# Mutating a minibinder against a DUF1579 protein

The target was a DUF1579 domain-containing protein from Cytophagales.

Target sequence: MKNVKLTLLLTLIMTVTVIATNAQTQANPCDSDKVHEFDFWIGEWDVYKFGTDTLVGHNIITAVAGGCALTENWTGGGSIGNSINKYNFAKGKWQQMWVDNSGATLLIEGGYEDGKMIMENEQPRRDGKGKVKNKITWYNNSDGTVRQFWQQSIDGGKTWVVAFDGHYKKVKGSQ

Starting binder sequence: MRDDLDSMSGEELRALLQYLYHPVRFDIASPRLLELAPQMMEIVERIAGGQDDSSDEEIRALIRAVLDAEDEADQ

This is the structural model for those sequences.
């Protein structure tokens, strides 16, 4: 009786240790609230000019690198482009690198707050006569749509020109 | 390319506008190009959506303005 109880206790301790060890080894280092802040953008999308029925492109956003990053695959308006998006824990910021068939690179960073992902940069103008600010906002809409609103400023943010305003609607049957 | 604008078909003009528009947003070269970008965006988006009602002359004039602004920006 006494030895059976000790054997059962030792077996239970070993079982708990194995379960706890497996849980730790199964933990994804990127399984945090921060990493999931951009998950609302994951999907296959038809993208319309915001406020219209004009289809301007298609975008596919998928989780990659074991859930640690998102990739984008855009086509529309003669543009073919890709991005990689991740939360950079060392900087405490979200980062995106965009590349496309024009040879362009866009490097932006920011964060998620109040249902919006906001990323920005500032870079020299090609004419060497100032800087341009880029600001892109992704709205996490409650109806399951996304708005992506890209603005640019050459006067330090006093005035802004719209570079893109897209309304993302899920492709039927792609949910 | 500027020398050929008057001889381009409507299809060629639209392809050229799409080609020129793409880098303008990502390679901001001048205030003039940034001013032109919304007009380019409107037409390119309508072309992509099959709803383009722009005339060939409107597109040709816009392309000429863009090329002039790019030449100025490359000074």
């Amino acid at each position: 009786m006494k030895n059976v109880k000790l054997t059962l206790l030792l077996t239970l301790i070993m079982t708990v240790t194995v379960i706890a060890t497996n849980a730790q080894t199964q933990a994804n280092p990127c399984d945090s609230d921060k990493v999931h802040e951009f998950d609302f953008w994951i999907g296959e999308w038809d993208v319309y000019k915001f406020g219209t029925d004009t289809l301007v492109g298609h975008n596919i956003i998928t989780a990659v690198a074991g859930g640690c990053a998102l990739t984008e695959n855009w086509t529309g308006g003669g543009s073919i482009g890709n991005s990689i998006n991740k939360y950079n824990f060392a900087k405490g910021k979200w980062q995106q690198m965009w590349v496309d068939n024009s040879g362009a690179t866009l490097l932006i960073e920011g964060g998620y707050e109040d249902g919006k992902m906001i990323m920005e940069n500032e870079q020299p103008r090609r004419d060497g006569k100032g800087k341009v600010k880029n600001k892109i906002t992704w709205y996490n809409n409650s109806d399951g749509t996304v708005r992506q609103f890209w603005q640019q400023s050459i006067d330090g943010g006093k005035t802004w020109v719209v570079a893109f305003d897209g309304h993302y609607k899920k492709v039927k049957g792609s949910q | 390319m500027r020398d050929d604008l008057d001889s381009m078909s409507g299809e060629e003009l639209r392809a050229l506008l799409q080609y020129l528009y793409h880098p303008v947003r990502f390679d901001i070269a001048s205030p003039r190009l940034l001013e032109l970008a919304p007009q380019m965006m409107e037409i390119v988006e309508r072309i992509a959506g099959g709803q383009d009602d722009s005339s060939d002359e409107e597109i040709r004039a816009l392309i000429r303005a863009v090329l002039d602004a790019e030449d100025e920006a490359d000074q």

All structures and outcomes described here are computed predictions, unverified by measurement.

1. The first mutant carried P31->Y in binder helix 2; relative to the template (the best design so far, here the starting one), predicted binding deteriorated. Neither design could be placed reliably on the target, so no contacts explained why the large aromatic ring fared worse. P31 was kept.

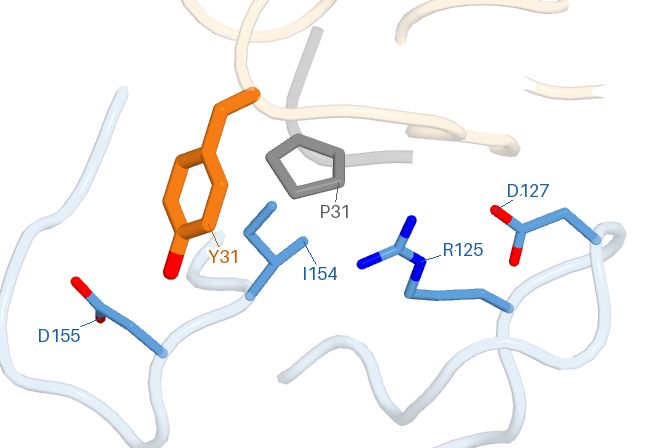
P31->Y, with the old side chain in gray, the new one in orange, and target residues R125, D127, I154 and D155 in blue. Throughout, dashed lines are the polar contacts of just the one model drawn; the text counts only contacts that most of the models share.

2. Modeled next was M41->S in helix 2, which appeared to impair binding. Serine is smaller, more polar and less suited to a helix than methionine, but with both binding modes uncertain, the cause stayed open. The template was unchanged.

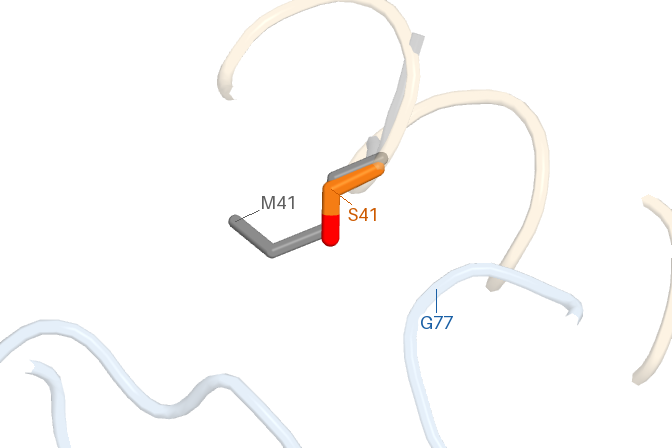
M41->S near target G77, with the old binder laid onto the new pose.

3. Together, M41->I and A48->M in helix 2 and D74->Q in helix 3 rendered the binder less potent in the prediction. They reshaped hydrophobic side chains and removed a negative charge, but there was again no dependable complex to interpret. All were dropped.

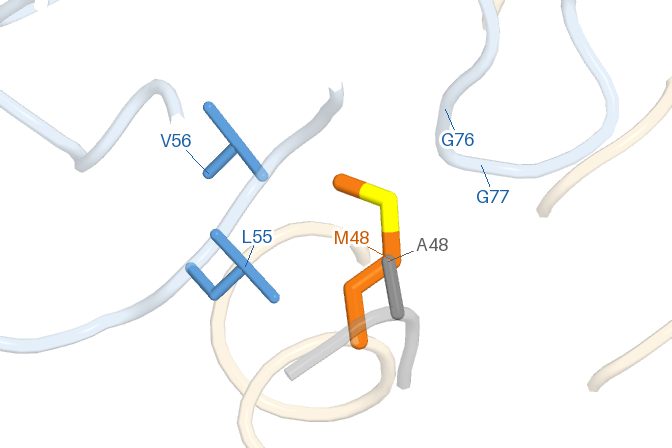
A48->M with target L55, V56, G76 and G77.

4. A29->Y, in the loop after helix 1, appeared detrimental to modeled binding. The binder's placement remained unresolved with either a methyl group or a bulky ring here, leaving the loss unexplained. The starting design remained the template.

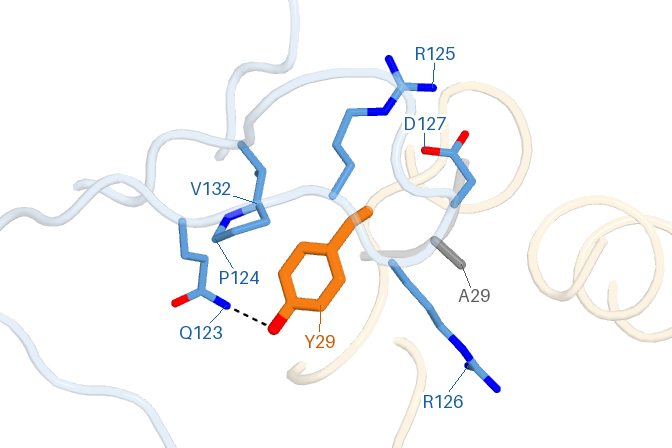
A29->Y with target Q123 through D127 and V132.

5. The binder bearing P23->R in helix 1 was predicted to stick to the target far better than the template. It now adopted a well-defined position, although R23 itself made no consistent contact with the target. Proline lacks the backbone NH that a helix uses for hydrogen bonding, so removing it may have let helix 1 present its other residues better. This mutant became the template.

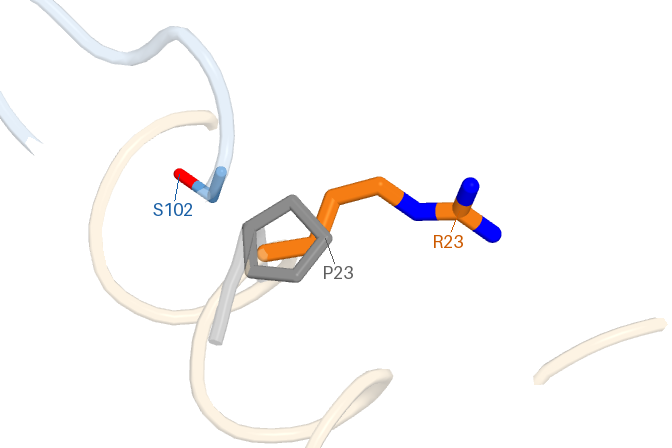
P23->R with target S102.

6. As a result of F26->L in helix 1 and L33->K and L34->A in helix 2, much predicted affinity was lost. In the template, F26 had rested against target W98, A104, L106 and W150, L34 had lain on target I154 and V161, and L33 had grazed target R126. The mutant could no longer be placed reliably. Shrinking the hydrophobic side chains at 26 and 34 was a plausible cause, though no mutation was isolated. None was kept.

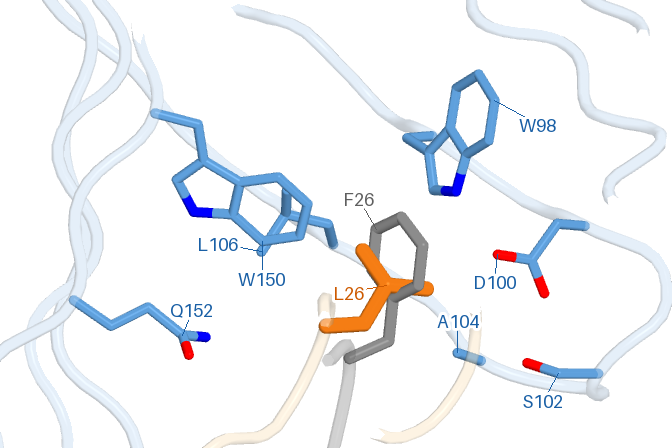
F26->L with target residues including W98, A104, L106 and W150.

7. This mutant combined Q18->N in helix 1, Q51->E in a loop and E70->K in helix 3; relative to the template, computed binding deteriorated. N18 hydrogen-bonded to the backbone of target G77, which Q18 had only brushed, while E51 lost a marginal contact with target T54. E70 had formed a salt bridge with target R126, where K70 now brought positive charges together. That repulsion may have outweighed the new hydrogen bond. The template stood.

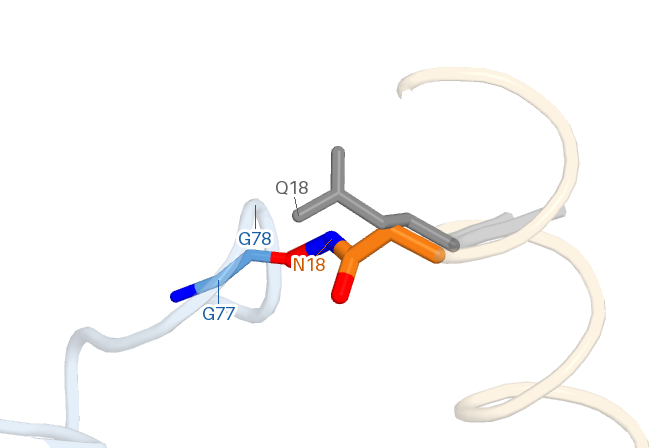
Q18->N with target G77 and G78.

8. Modeled here were F26->Q in helix 1 and P31->E and L34->Y in helix 2, which appeared to enhance binding greatly. Q26 gave up phenylalanine's contacts with target A104 and L106, but stayed against W98 and W150, reached D100 and hydrogen-bonded to W98. An amide can suit such a site because tryptophan offers a polar NH as well as a flat ring. E31 kept proline's contact with target I154, though not with R125. Y34 preserved leucine's packing against target I154 and V161, extended it to Q152 and S153, and hydrogen-bonded to the Q152 backbone. Elsewhere, binder Y19 and R23 met target S102, and binder S30 met target D127, while binder I28 and E70 lost their bonds to target R126, and binder E45 left target V56. The credit could not be divided from this mutant alone, and all three mutations entered the template.

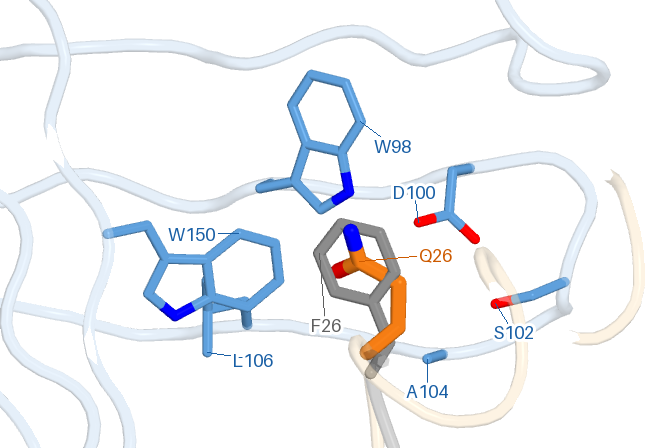
F26->Q with target W98, D100, S102, A104, L106 and W150.

9. H22->N in helix 1 left the binder's predicted potency about the same. Histidine had packed against target S79, whereas the smaller asparagine only skimmed S79 and S102, and binder R23 lost its contact with target S102. These contacts seemed to matter little in this setting. The template retained H22.

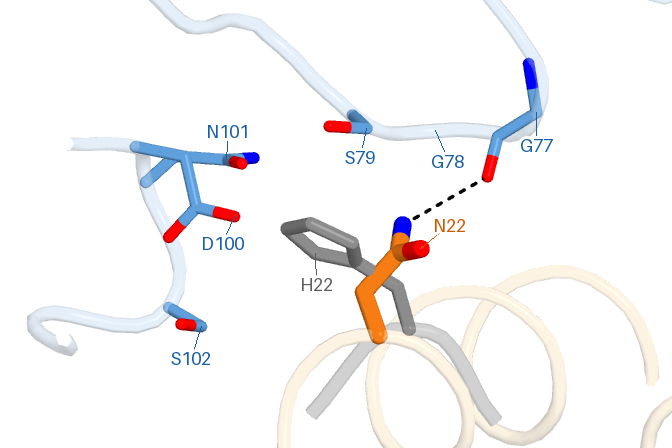
H22->N with target residues including S79, D100 and S102.

10. D27->E and A29->Y in the loop after helix 1, with M41->V in helix 2, appeared highly detrimental to modeled binding. D27 had formed a salt bridge with target R126, while A29 had leaned on that arginine and hydrogen-bonded, backbone to backbone, with target D127. M41 had covered target V162 and A163. The mutant had no clear binding mode. Crowding in the loop or valine's shorter reach could have been responsible, and the set was discarded.

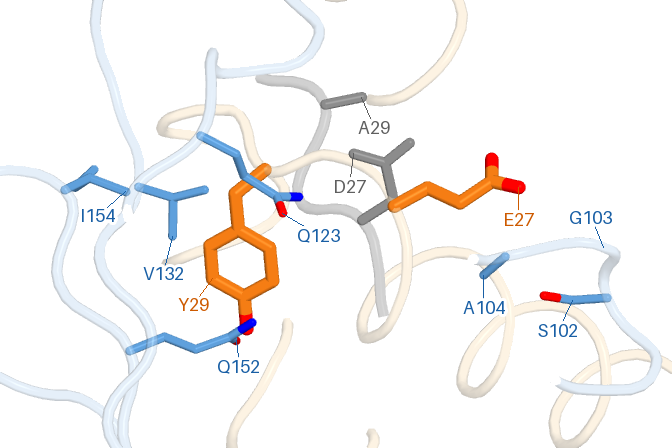
A29->Y and D27->E with target residues including Q123, V132, Q152 and I154.

11. The binder bearing Y21->F and H22->N in helix 1 and Q51->E in a loop was predicted to stick better than the template. Lacking a hydroxyl, F21 lost the hydrogen bond to the backbone of target A163 and scarcely reached that residue. N22 maintained packing against target S79 and added a hydrogen bond to D100. Position 51 had no lasting target contact before or after. The new bond may have helped, but H22->N alone had been neutral, so the gain seemed to need at least one of its companions. All three were carried forward.

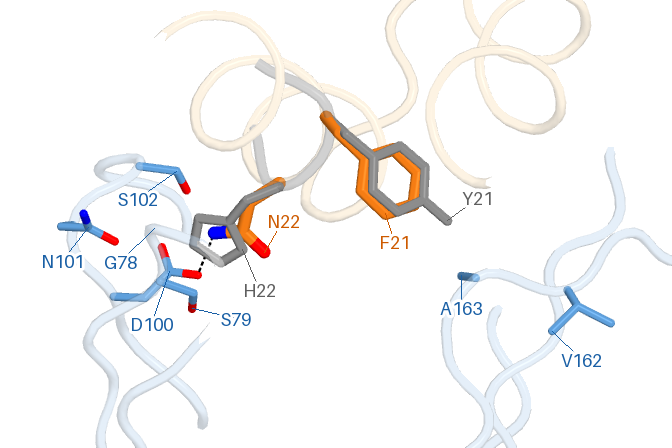
H22->N and Y21->F with target residues including S79, D100 and A163.

12. As a result of A29->E in the loop after helix 1, predicted affinity fell. E29 kept alanine's packing against target R126 and its backbone bond with D127, and even added a salt bridge to R126. Binder M41 also reached target F164. However, binder Y19 and R23 separated from target S102, and binder S30 from target D127. The attractive charge pair may have come at the expense of the surrounding fit. A29 stayed.

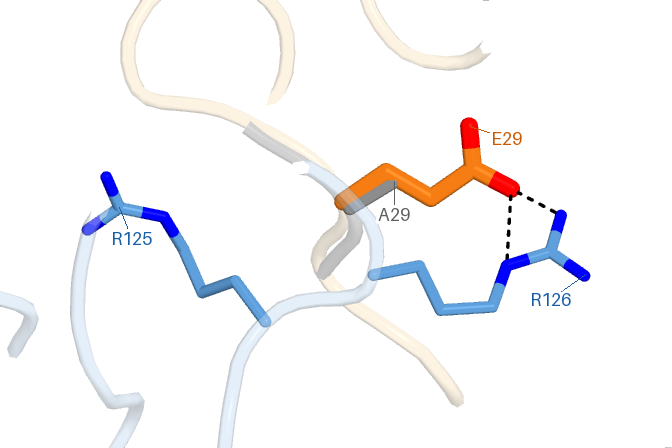
A29->E with target R125 and R126.

13. This mutant carried R23->G and Q26->H in helix 1 and D27->S in the following loop; relative to the template, predicted binding deteriorated. G23 kept just a trace of arginine's contact with target S102. H26 still hydrogen-bonded to target W98 and lay against W98, L106 and W150, but lacked the bond to D100 that Q26 made in this template. S27 could not sustain the salt bridge with target R126. New hydrogen bonds from binder Y19 to the target N101 backbone and from binder N22 to target S79 apparently did not compensate. The set was rejected.

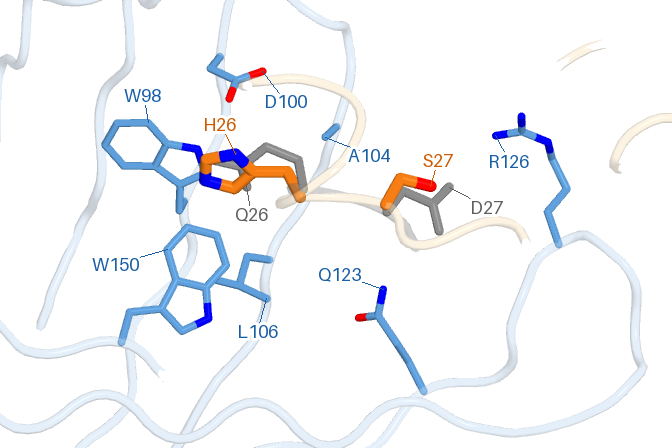
Q26->H and D27->S with target residues including W98, D100, L106, R126 and W150.

14. Modeled in this case was the reversion Y34->L in helix 2, which appeared to impair binding. Leucine still touched target I154 and V161, but lost the packing against Q152 and S153 and the hydrogen bond to the Q152 backbone. Helix 1 contacts shifted too: binder N22 bonded to the backbone of target G77 instead of D100, and binder Q26 traded target W150 for A104. This single mutation showed that tyrosine mattered in its own right, probably through its reach and hydroxyl. Y34 was retained.

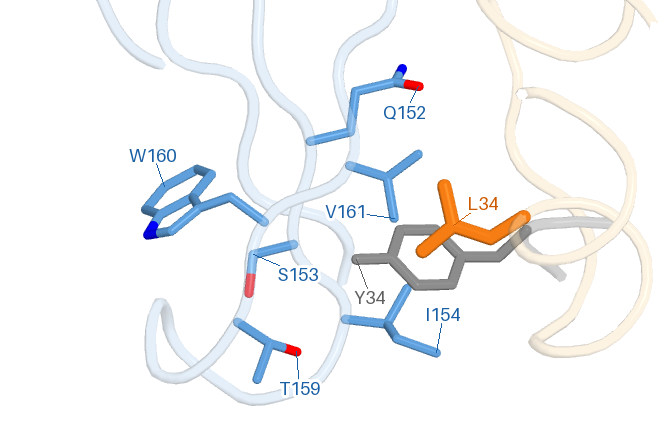
Y34->L with target residues including Q152, S153, I154 and V161.

15. R23->E in helix 1 rendered the binder less potent in the prediction. Both side chains packed against target S102, although binder S30 lost touch with target D127. The local contacts did not explain the decline; possibly another negative charge suited this already acidic binder poorly. R23 remained.

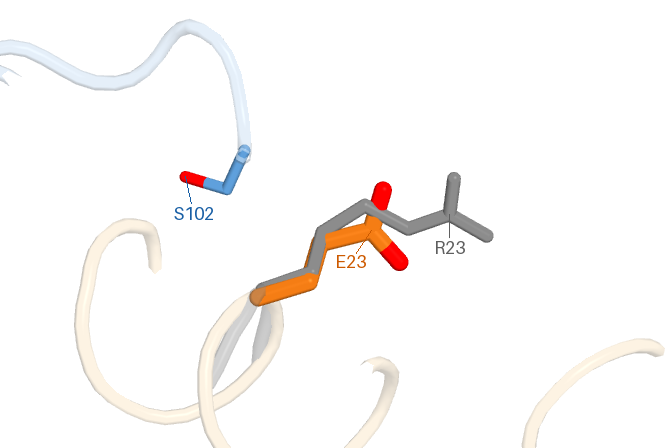
R23->E with target S102.

16. E31->Q and E45->V in helix 2, with A73->R in helix 3, appeared severely detrimental to computed binding. E31 had rested on target I154, E45 had packed and formed a salt bridge with target K49, and A73 had lightly touched target R126 and D127. No trustworthy placement emerged for the mutant. Losing the salt bridge or bringing an arginine near target R126 might each have contributed. The template was kept.

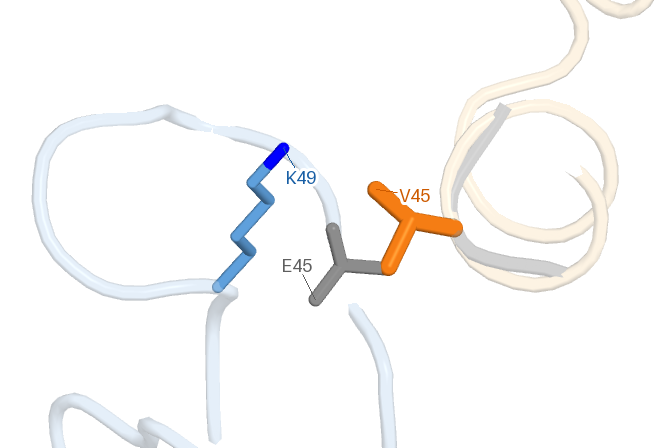
E45->V near target K49, with the mutant laid onto the template's pose.

17. As a result of R25->F in helix 1, a great deal of predicted affinity was lost. R25 had lain against target W150 and A163, hydrogen-bonding through its own backbone to target Q152 and through its side chain to the A163 backbone. With F25, the binder's position became uncertain. A rigid ring with no hydrogen-bond donor presumably could not replace arginine's long stem and polar tip. R25 was kept.

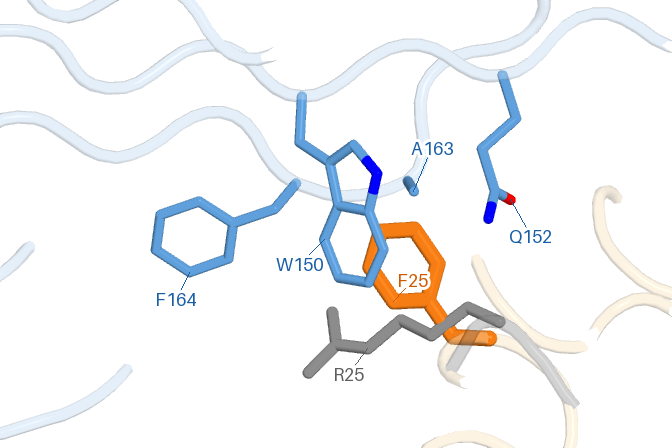
R25->F near target W150, Q152, A163 and F164, with the mutant laid onto the template's pose.

The best design overall was mutant 11, predicted to bind far better than the start, with a confidently modeled interface. It carried Y21->F, H22->N, P23->R, F26->Q, P31->E, L34->Y and Q51->E.

Final binder sequence: MRDDLDSMSGEELRALLQYLFNRVRQDIASERLYELAPQMMEIVERIAGGEDDSSDEEIRALIRAVLDAEDEADQ

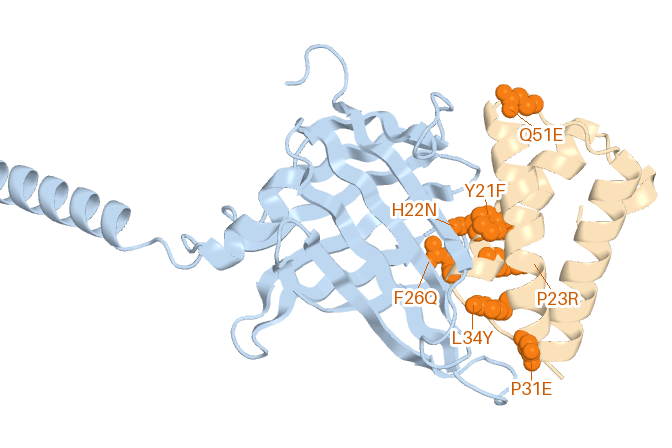
The final complex, with the target in pale blue, the binder in pale orange and side chains that differ from the start as orange spheres.

Against this target, the predictions favored side chains that both packed against its strands and hydrogen-bonded to them. Single mutations gave the firmest support to binder R25, against target W150 and A163, and binder Y34, against target Q152 through I154 and V161. They also favored arginine over proline or glutamate at binder position 23. Evidence from combined mutations pointed to amides at binder position 26, beside target W98 and D100, and less certainly at 22.

Around this core, the favored design held a small alanine at 29, a long hydrophobic methionine at 41 against target V162 and A163, and acidic residues facing the target's basic ones: binder D27 and D74 at target R126, and binder E45 at target K49. The predictions argued against phenylalanine at 25, glutamate at 29 and shorter side chains at 34 and, more tentatively, against removing the acids at 27 and 45 or placing positive charge near target R126.